Engineer: The target is a metallophosphoesterase family protein from Pseudomonadota: MRLIHTSDWHLGQTLHGQDRDHEHARFLDWLLRQLEEQRADVLLIAGDIFDTINPPLKAQERLYDFIVSAHRRLPRLEIVMIAGNHDSGARIELPAPLMKRLNAHAIGRIGWGEVSLHHF

The starting nanobody, numbered sequentially along its chain, is: QVQLVESGGGLVQAGGTLKLSCAASGSISGIIKMAWYRQAPGKQRELVASINDDGGTFYADSVKGRFTISKDNAENTLYLRMNSLKPEDTAVYYCKALDLEGDDADIYWGQGTQVTVSS

This is the structural model for those sequences.
Amino acid sequence: MRLIHTSDWHLGQTLHGQDRDHEHARFLDWLLRQLEEQRADVLLIAGDIFDTINPPLKAQERLYDFIVSAHRRLPRLEIVMIAGNHDSGARIELPAPLMKRLNAHAIGRIGWGEVSLHHF
Amino acid sequence: QVQLVESGGGLVQAGGTLKLSCAASGSISGIIKMAWYRQAPGKQRELVASINDDGGTFYADSVKGRFTISKDNAENTLYLRMNSLKPEDTAVYYCKALDLEGDDADIYWGQGTQVTVSS
Repeated sequence: MRLIHTSDWHLGQTLHGQDRDHEHARFLDWLLRQLEEQRADVLLIAGDIFDTINPPLKAQERLYDFIVSAHRRLPRLEIVMIAGNHDSGARIELPAPLMKRLNAHAIGRIGWGEVSLHHF
Repeated sequence: QVQLVESGGGLVQAGGTLKLSCAASGSISGIIKMAWYRQAPGKQRELVASINDDGGTFYADSVKGRFTISKDNAENTLYLRMNSLKPEDTAVYYCKALDLEGDDADIYWGQGTQVTVSS
């Protein structure tokens, strides 16, 4: 079983008033290649996936595109997203049935009603 | 450690029904998802159905409406009721559990049970 653990992505972050979308896109492309090269069984994303509770649309599109691309390349990959402090109330706009089709799991019920955090 | 033991496979005529069981034992409190996969000869193992710890289910399009996944929490047993079986459902069926404890995740597989559907 091959597990890749990542954390604290902070999608939507800016530095000195400039968004870092290009840097996040390069990181996600690199991660896709790592998942494929190592034939990962699980991707664990812990901590702050988004930089704010209300992430910009571009940051949300980055996450969605990544999950779809990862599932396409590794159809059996399990993606587990564990809510961080900044993700409390954060919105992942994908509905639960679509997430399950893509083997993606959001622990802490991000974006689908009452927020519930599991201890980690 | 989680141990998964499948049973209930066998030979059945097309149109028939089977019910598969997967008994889970060991350190099972961290399981967040259980699933059935199947592998036909010469093909890749594919997801058939899954059930999360909150009861949410998913079904592959090829089995939707014919198969039902369920879990008995008192007995820690996962089920797959397969109705209207077709020859293309012939495969070894595997039970899978996704376990999460803290920041660590593990995947467990059963040994599989053969299902053969004759025309």

Analyst: All structures here are predicted, and every binding outcome is computed from them rather than measured.

Engineer: Will F58L with L100V let the binder engage the target more strongly?

Analyst: Yes, more strongly, by prediction. Binder residue 58 keeps target R101 but loses K100, while residue 100 keeps target V80 but loses I82 and I107. Elsewhere, binder I32 gains target H105 and I107, and a salt bridge from binder D54 to target K100 replaces one from binder D61 to target R101. Those gains may outweigh the losses, though neither mutation can be credited alone. Both carry forward.

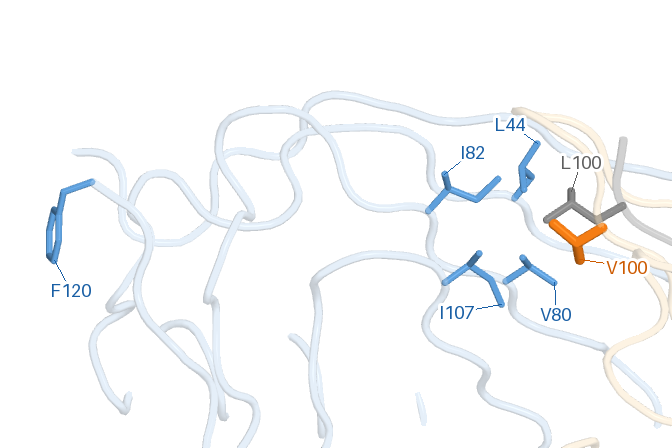
L100V is shown with the old side chain gray, the new one orange, and target L44, V80, I82, I107 and F120 blue. Each close-up shows one of several predicted models, with close polar atoms joined by dashes; the discussion ignores those that don't recur across predictions.

Engineer: Does G102I with D106A leave binding intact?

Analyst: Yes, predicted binding is essentially untouched. In CDR3, residue 102 trades a glancing contact with target I82 for packing against W112, and residue 106 still grazes target M1. The binder's D54 salt bridge disappears. Ties leave the best design so far unchanged, so neither mutation stays.

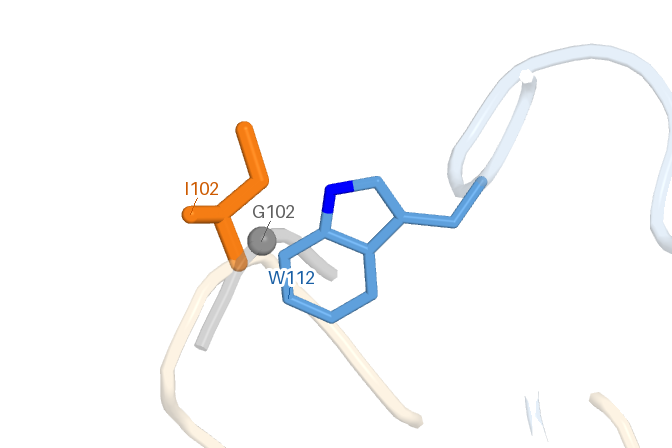
G102I is shown with target W112.

Engineer: Is A105P harmful or helpful?

Analyst: Neither, the prediction suggests. This CDR3 alanine lightly brushes target M1, L3, V42, L44 and V80, and proline settles against the last four. Its ring suits that hydrophobic patch, so the contacts don't explain the lack of gain.

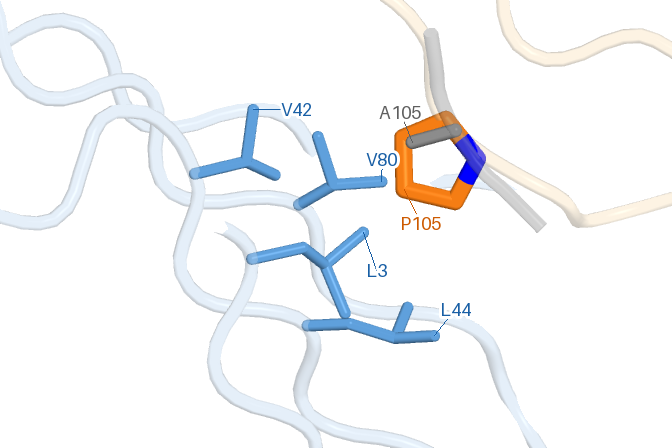
A105P is shown with target L3, V42, L44 and V80.

Engineer: Would the variant with L98Y and D106N bind less well than the best design so far?

Analyst: Yes, it is predicted to bind far less well, and is discarded. Binder L98 in CDR3 normally rests against target E78 and H105, while D106 only skims target M1. The variant has no reliable modelled placement, and this pair alone can't tell us which mutation is responsible.

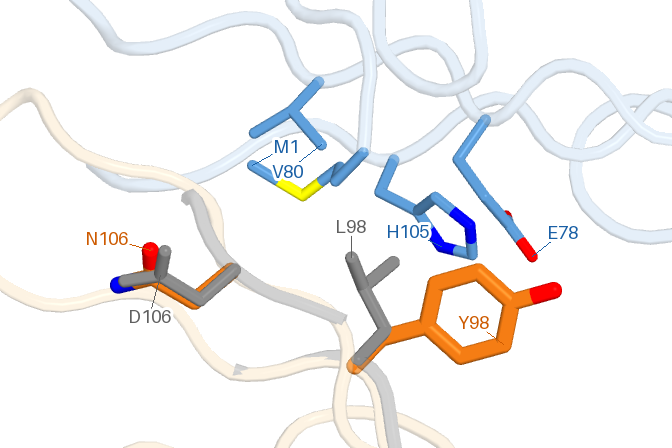
L98Y and D106N are overlaid on the earlier pose with target M1, E78, V80 and H105.

Engineer: I'm tempted to drop I32W with I107Y from the panel. Would that mean missing a better binder?

Analyst: No, drop it; predicted binding declines sharply. Binder I32 in CDR1 contacts target H105 and I107, and the binder's own I107 in CDR3 contacts target D41 and V42. With both aromatic, no convincing pose emerges. Excess bulk at either site could be the cause.

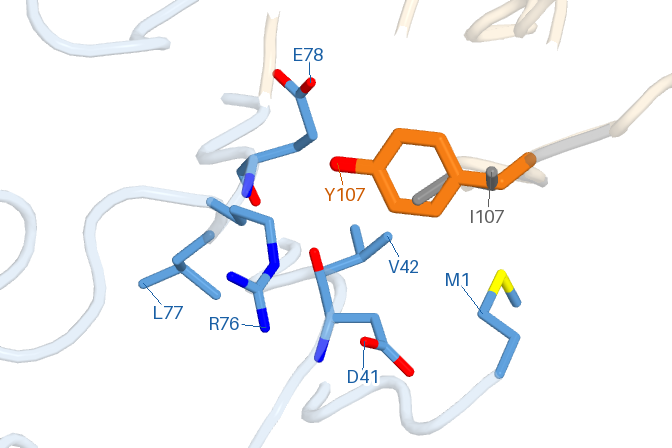
Binder I107Y is overlaid on the earlier pose with target M1, D41, V42, R76, L77 and E78.

Engineer: Will G56S give the binder a stronger hold?

Analyst: No, the expected hold is about the same. This CDR2 glycine has no consistent target contact, and serine only just reaches target K100, probably too marginally to matter.

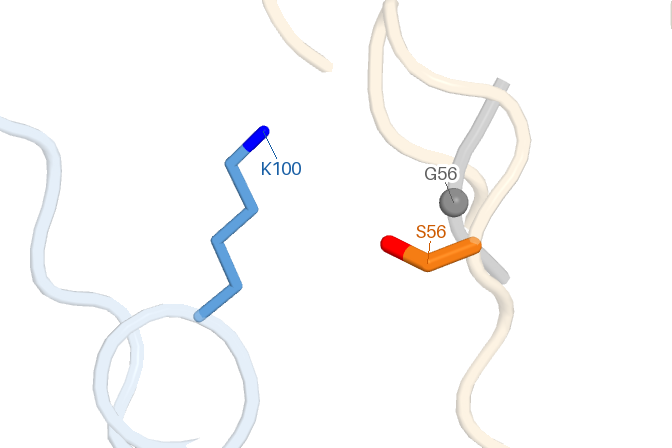
G56S is shown with target K100.

Engineer: Does L98Y alone leave binding intact?

Analyst: No, it severely impairs predicted binding, so leucine stays. Its packing against target E78 and H105 gives way to an uncertain pose, perhaps because tyrosine's long, rigid ring cannot fit there. This mutation is enough to account for the earlier loss alongside D106N.

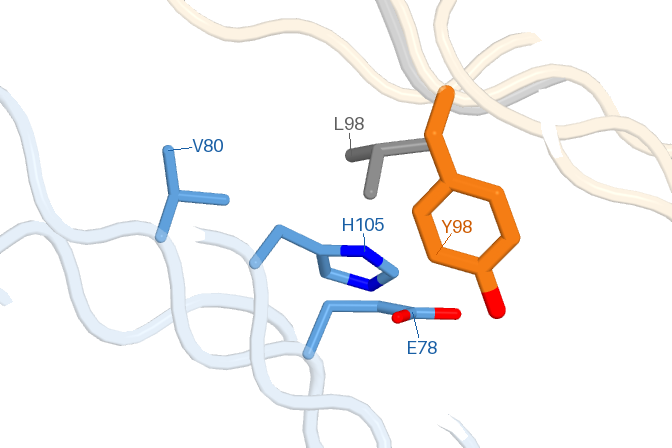
L98Y is overlaid on the earlier pose with target E78, V80 and H105.

Engineer: Is D53W helpful or harmful?

Analyst: Apparently neither, as modelled. The CDR2 aspartate has no steady partner, whereas tryptophan lies against target H118. The neighbouring binder D54 loses its salt bridge to target K100, so gain and loss may cancel.

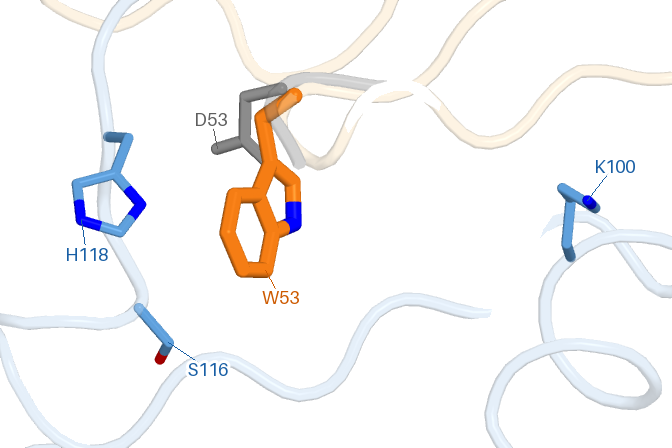
D53W is shown with target K100, S116 and H118.

Engineer: Would the I32N variant bind less well than the best design so far?

Analyst: Yes, less well by prediction, so it is set aside. Isoleucine covers target H105 and I107, but asparagine makes no lasting contact. A polar amide is probably a poor substitute for a branched hydrocarbon on that surface.

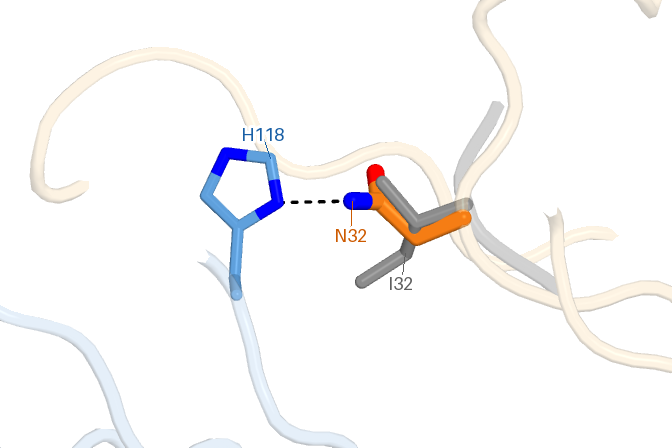
I32N is shown with target H118, with the old binder overlaid on the new pose.

Engineer: If I drop D104F, would I miss a better binder?

Analyst: No, it is expected to bind about the same. The CDR3 aspartate skims target L3, L44 and I82, and phenylalanine skims only L44. A ring might seem suited to those hydrophobic neighbours, but it doesn't nestle among them.

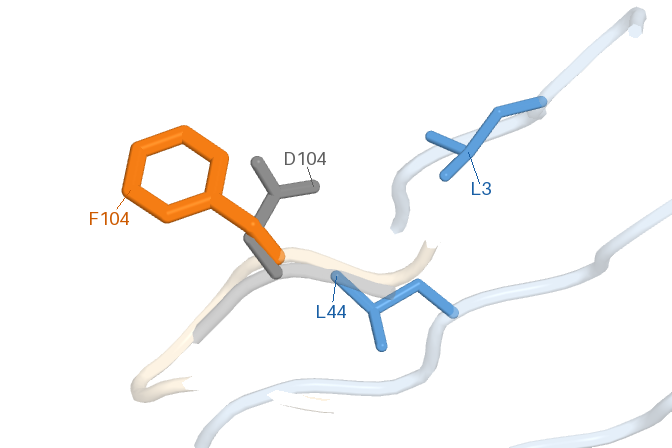
D104F is shown with target L3 and L44.

Engineer: Will D106Y with I107V let the binder engage more strongly?

Analyst: No, about as strongly in the prediction. Tyrosine firms up the faint contact with target M1, while valine keeps target V42 and gives up D41. Binder R45 and K96 gain backbone-mediated hydrogen bonds with target R76, and binder A105 packs against target V80, all without a net advantage.

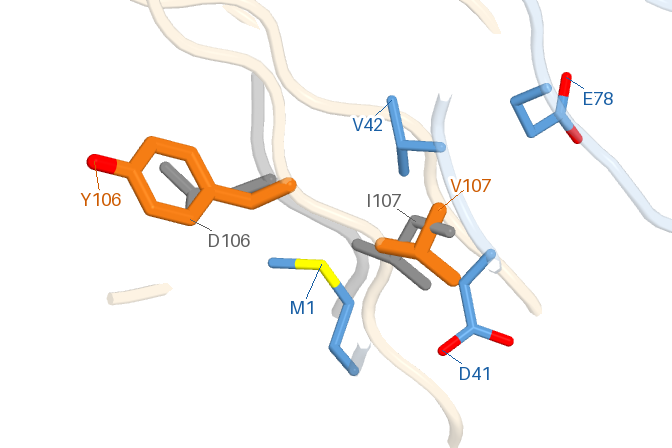
Binder I107V and D106Y are shown with target M1, D41, V42 and E78.

Engineer: Does binding survive I32Y with L98I?

Analyst: Predicted binding is badly impaired, and neither is kept. Both original residues lean on target H105, with binder I32 also reaching target I107 and binder L98 reaching target E78. The variant cannot be placed with confidence. Extra bulk at 32 or altered branching at 98 could spoil the fit, but their effects aren't separated.

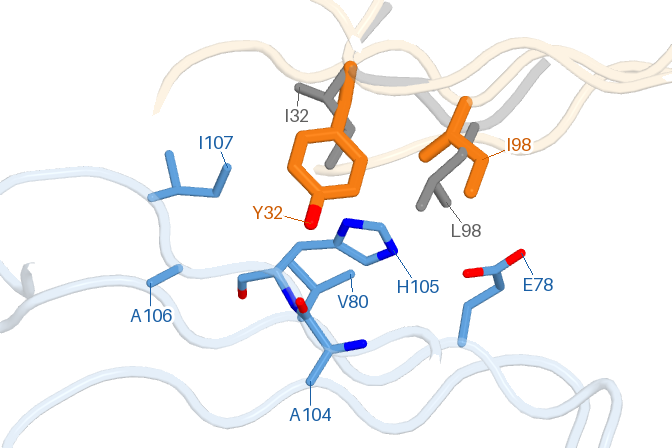
I32Y and L98I are overlaid on the earlier pose with target E78, V80, A104, H105, A106 and I107.

Engineer: Is K33Y harmful or helpful?

Analyst: Very harmful, according to the prediction, so lysine stays. Binder K33 in CDR1 forms a salt bridge with target E78, hydrogen-bonds to N103 and lies against H105. With tyrosine there is no dependable pose. Losing the positive charge and flexible reach plausibly undoes that network.

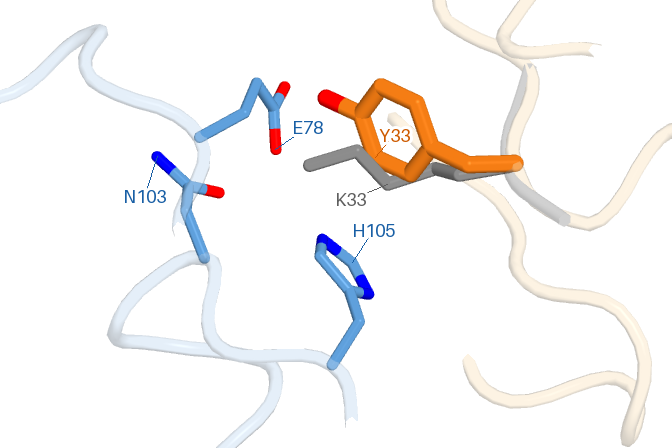
K33Y is overlaid on the earlier pose with target E78, N103 and H105.

Engineer: Would the variant with K33R and D54E bind less well than the best design so far?

Analyst: Yes, computed binding is weaker, and both are left behind. Arginine keeps the bridge to target E78 but loses N103 and H105, and glutamate loses the bridge to target K100. The pose shifts, taking binder I32 and L98 off target H105 and binder L58 off target R101. Preserving charge seems insufficient, though either mutation could be responsible.

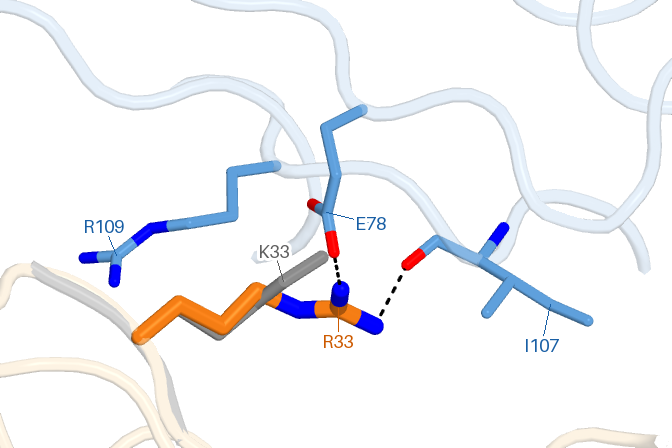
K33R is shown with target E78, I107 and R109, with the old binder overlaid on the new pose.

Engineer: I'm tempted to leave out D106W. Would I be missing a better binder?

Analyst: No, its predicted binding is about the same. Tryptophan rests on target M1, which aspartate hardly reaches. As with tyrosine, closer contact with the end of the target chain seems to add little.

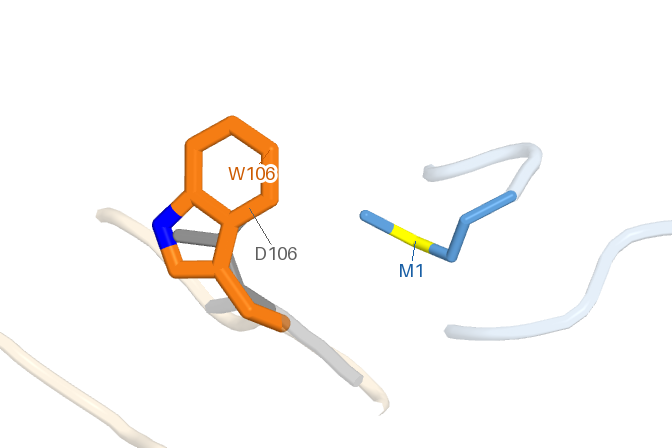
D106W is shown with target M1.

Engineer: Will G102E strengthen the binder's grip?

Analyst: No, the modelled grip is much the same. Glycine's faint contact with target I82 goes, and glutamate finds no stable partner. Its charge may simply remain in water.

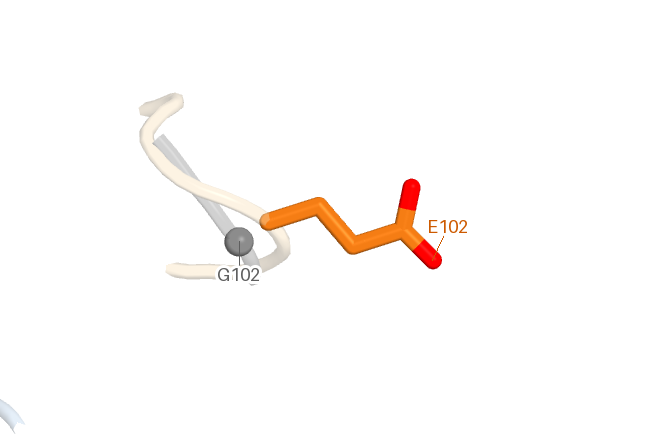
G102E is shown with no target residue close enough to be drawn.

Engineer: Does N52F leave binding intact?

Analyst: Yes, and it improves predicted binding. This CDR2 asparagine contacts target K100, while phenylalanine spans both K100 and H105. Its flat ring probably suits the lysine's hydrocarbon stem and the histidine's ring. Binder L58 also gains target K100, and binder I107 gains target E78. N52F carries forward.

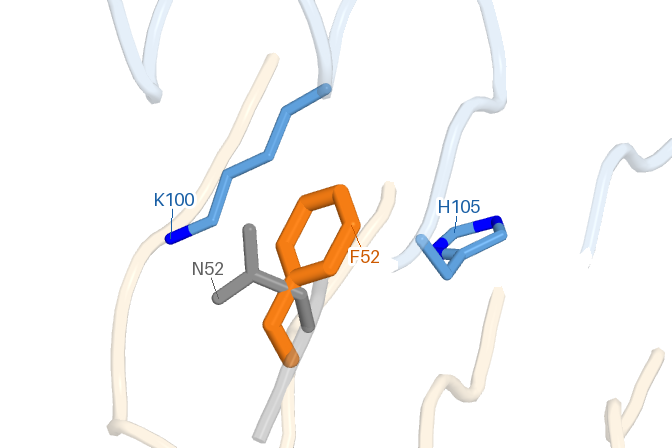
N52F is shown with target K100 and H105.

Engineer: On that design, is the binder mutation I107V harmful or helpful?

Analyst: Neither, going by the prediction, so isoleucine stays. The shorter valine retains target V42 and E78 but loses D41. Binder K96 gains a hydrogen bond to the backbone of target R76, which may compensate.

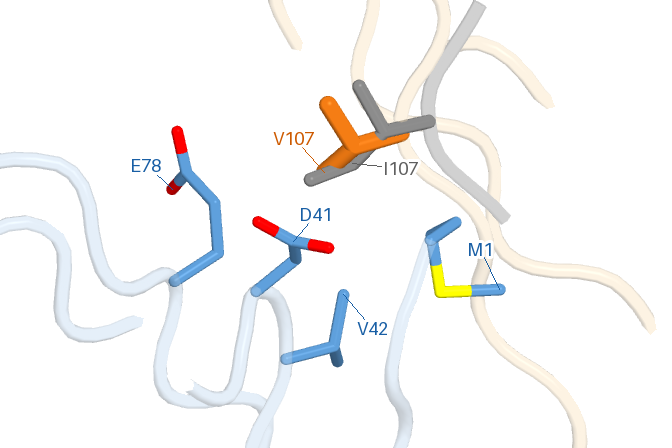
Binder I107V is shown with target M1, D41, V42 and E78.

Engineer: Which design is best overall?

Analyst: The one carrying N52F, F58L and L100V. It is predicted to bind far better than the starting nanobody, with moderate confidence in its interface. Its sequence is: QVQLVESGGGLVQAGGTLKLSCAASGSISGIIKMAWYRQAPGKQRELVASIFDDGGTLYADSVKGRFTISKDNAENTLYLRMNSLKPEDTAVYYCKALDVEGDDADIYWGQGTQVTVSS

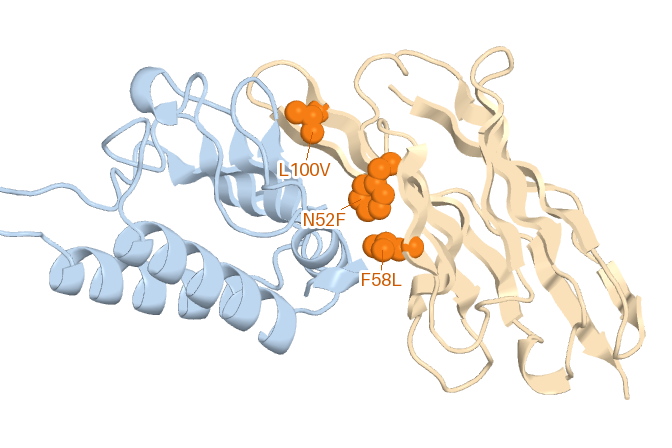
The final complex is shown with the target pale blue, the binder pale orange, and side chains that differ from the start as orange spheres.

Engineer: What does this target want from a binder?

Analyst: The predictions favor closely fitted packing around target H105, beside positive charges that pair with target E78. On the binder, that means isoleucine at 32, leucine at 98 and an aromatic phenylalanine at 52. Binder K33 and K96 supply the charges, with K33 also bonding to target N103.

Around that core, binder L58 meets target K100 and R101 and binder V100 meets target V80, though these smaller side chains are supported only as a pair. Binder Y37 rests on target R76, and binder position 107 accepts isoleucine or valine against target V42. The salt bridge from binder D54 is absent in some equally ranked variants, so it may be dispensable.

The predictions argue against tyrosine at binder 33 or 98 and asparagine at 32. Aromatics at 32 or 107, L98I, K33R and D54E warrant caution, although each appears only in a double mutation. The substitutions tried at 53, 56, 102 and 104 through 106 bring no predicted gain, even where they add contacts.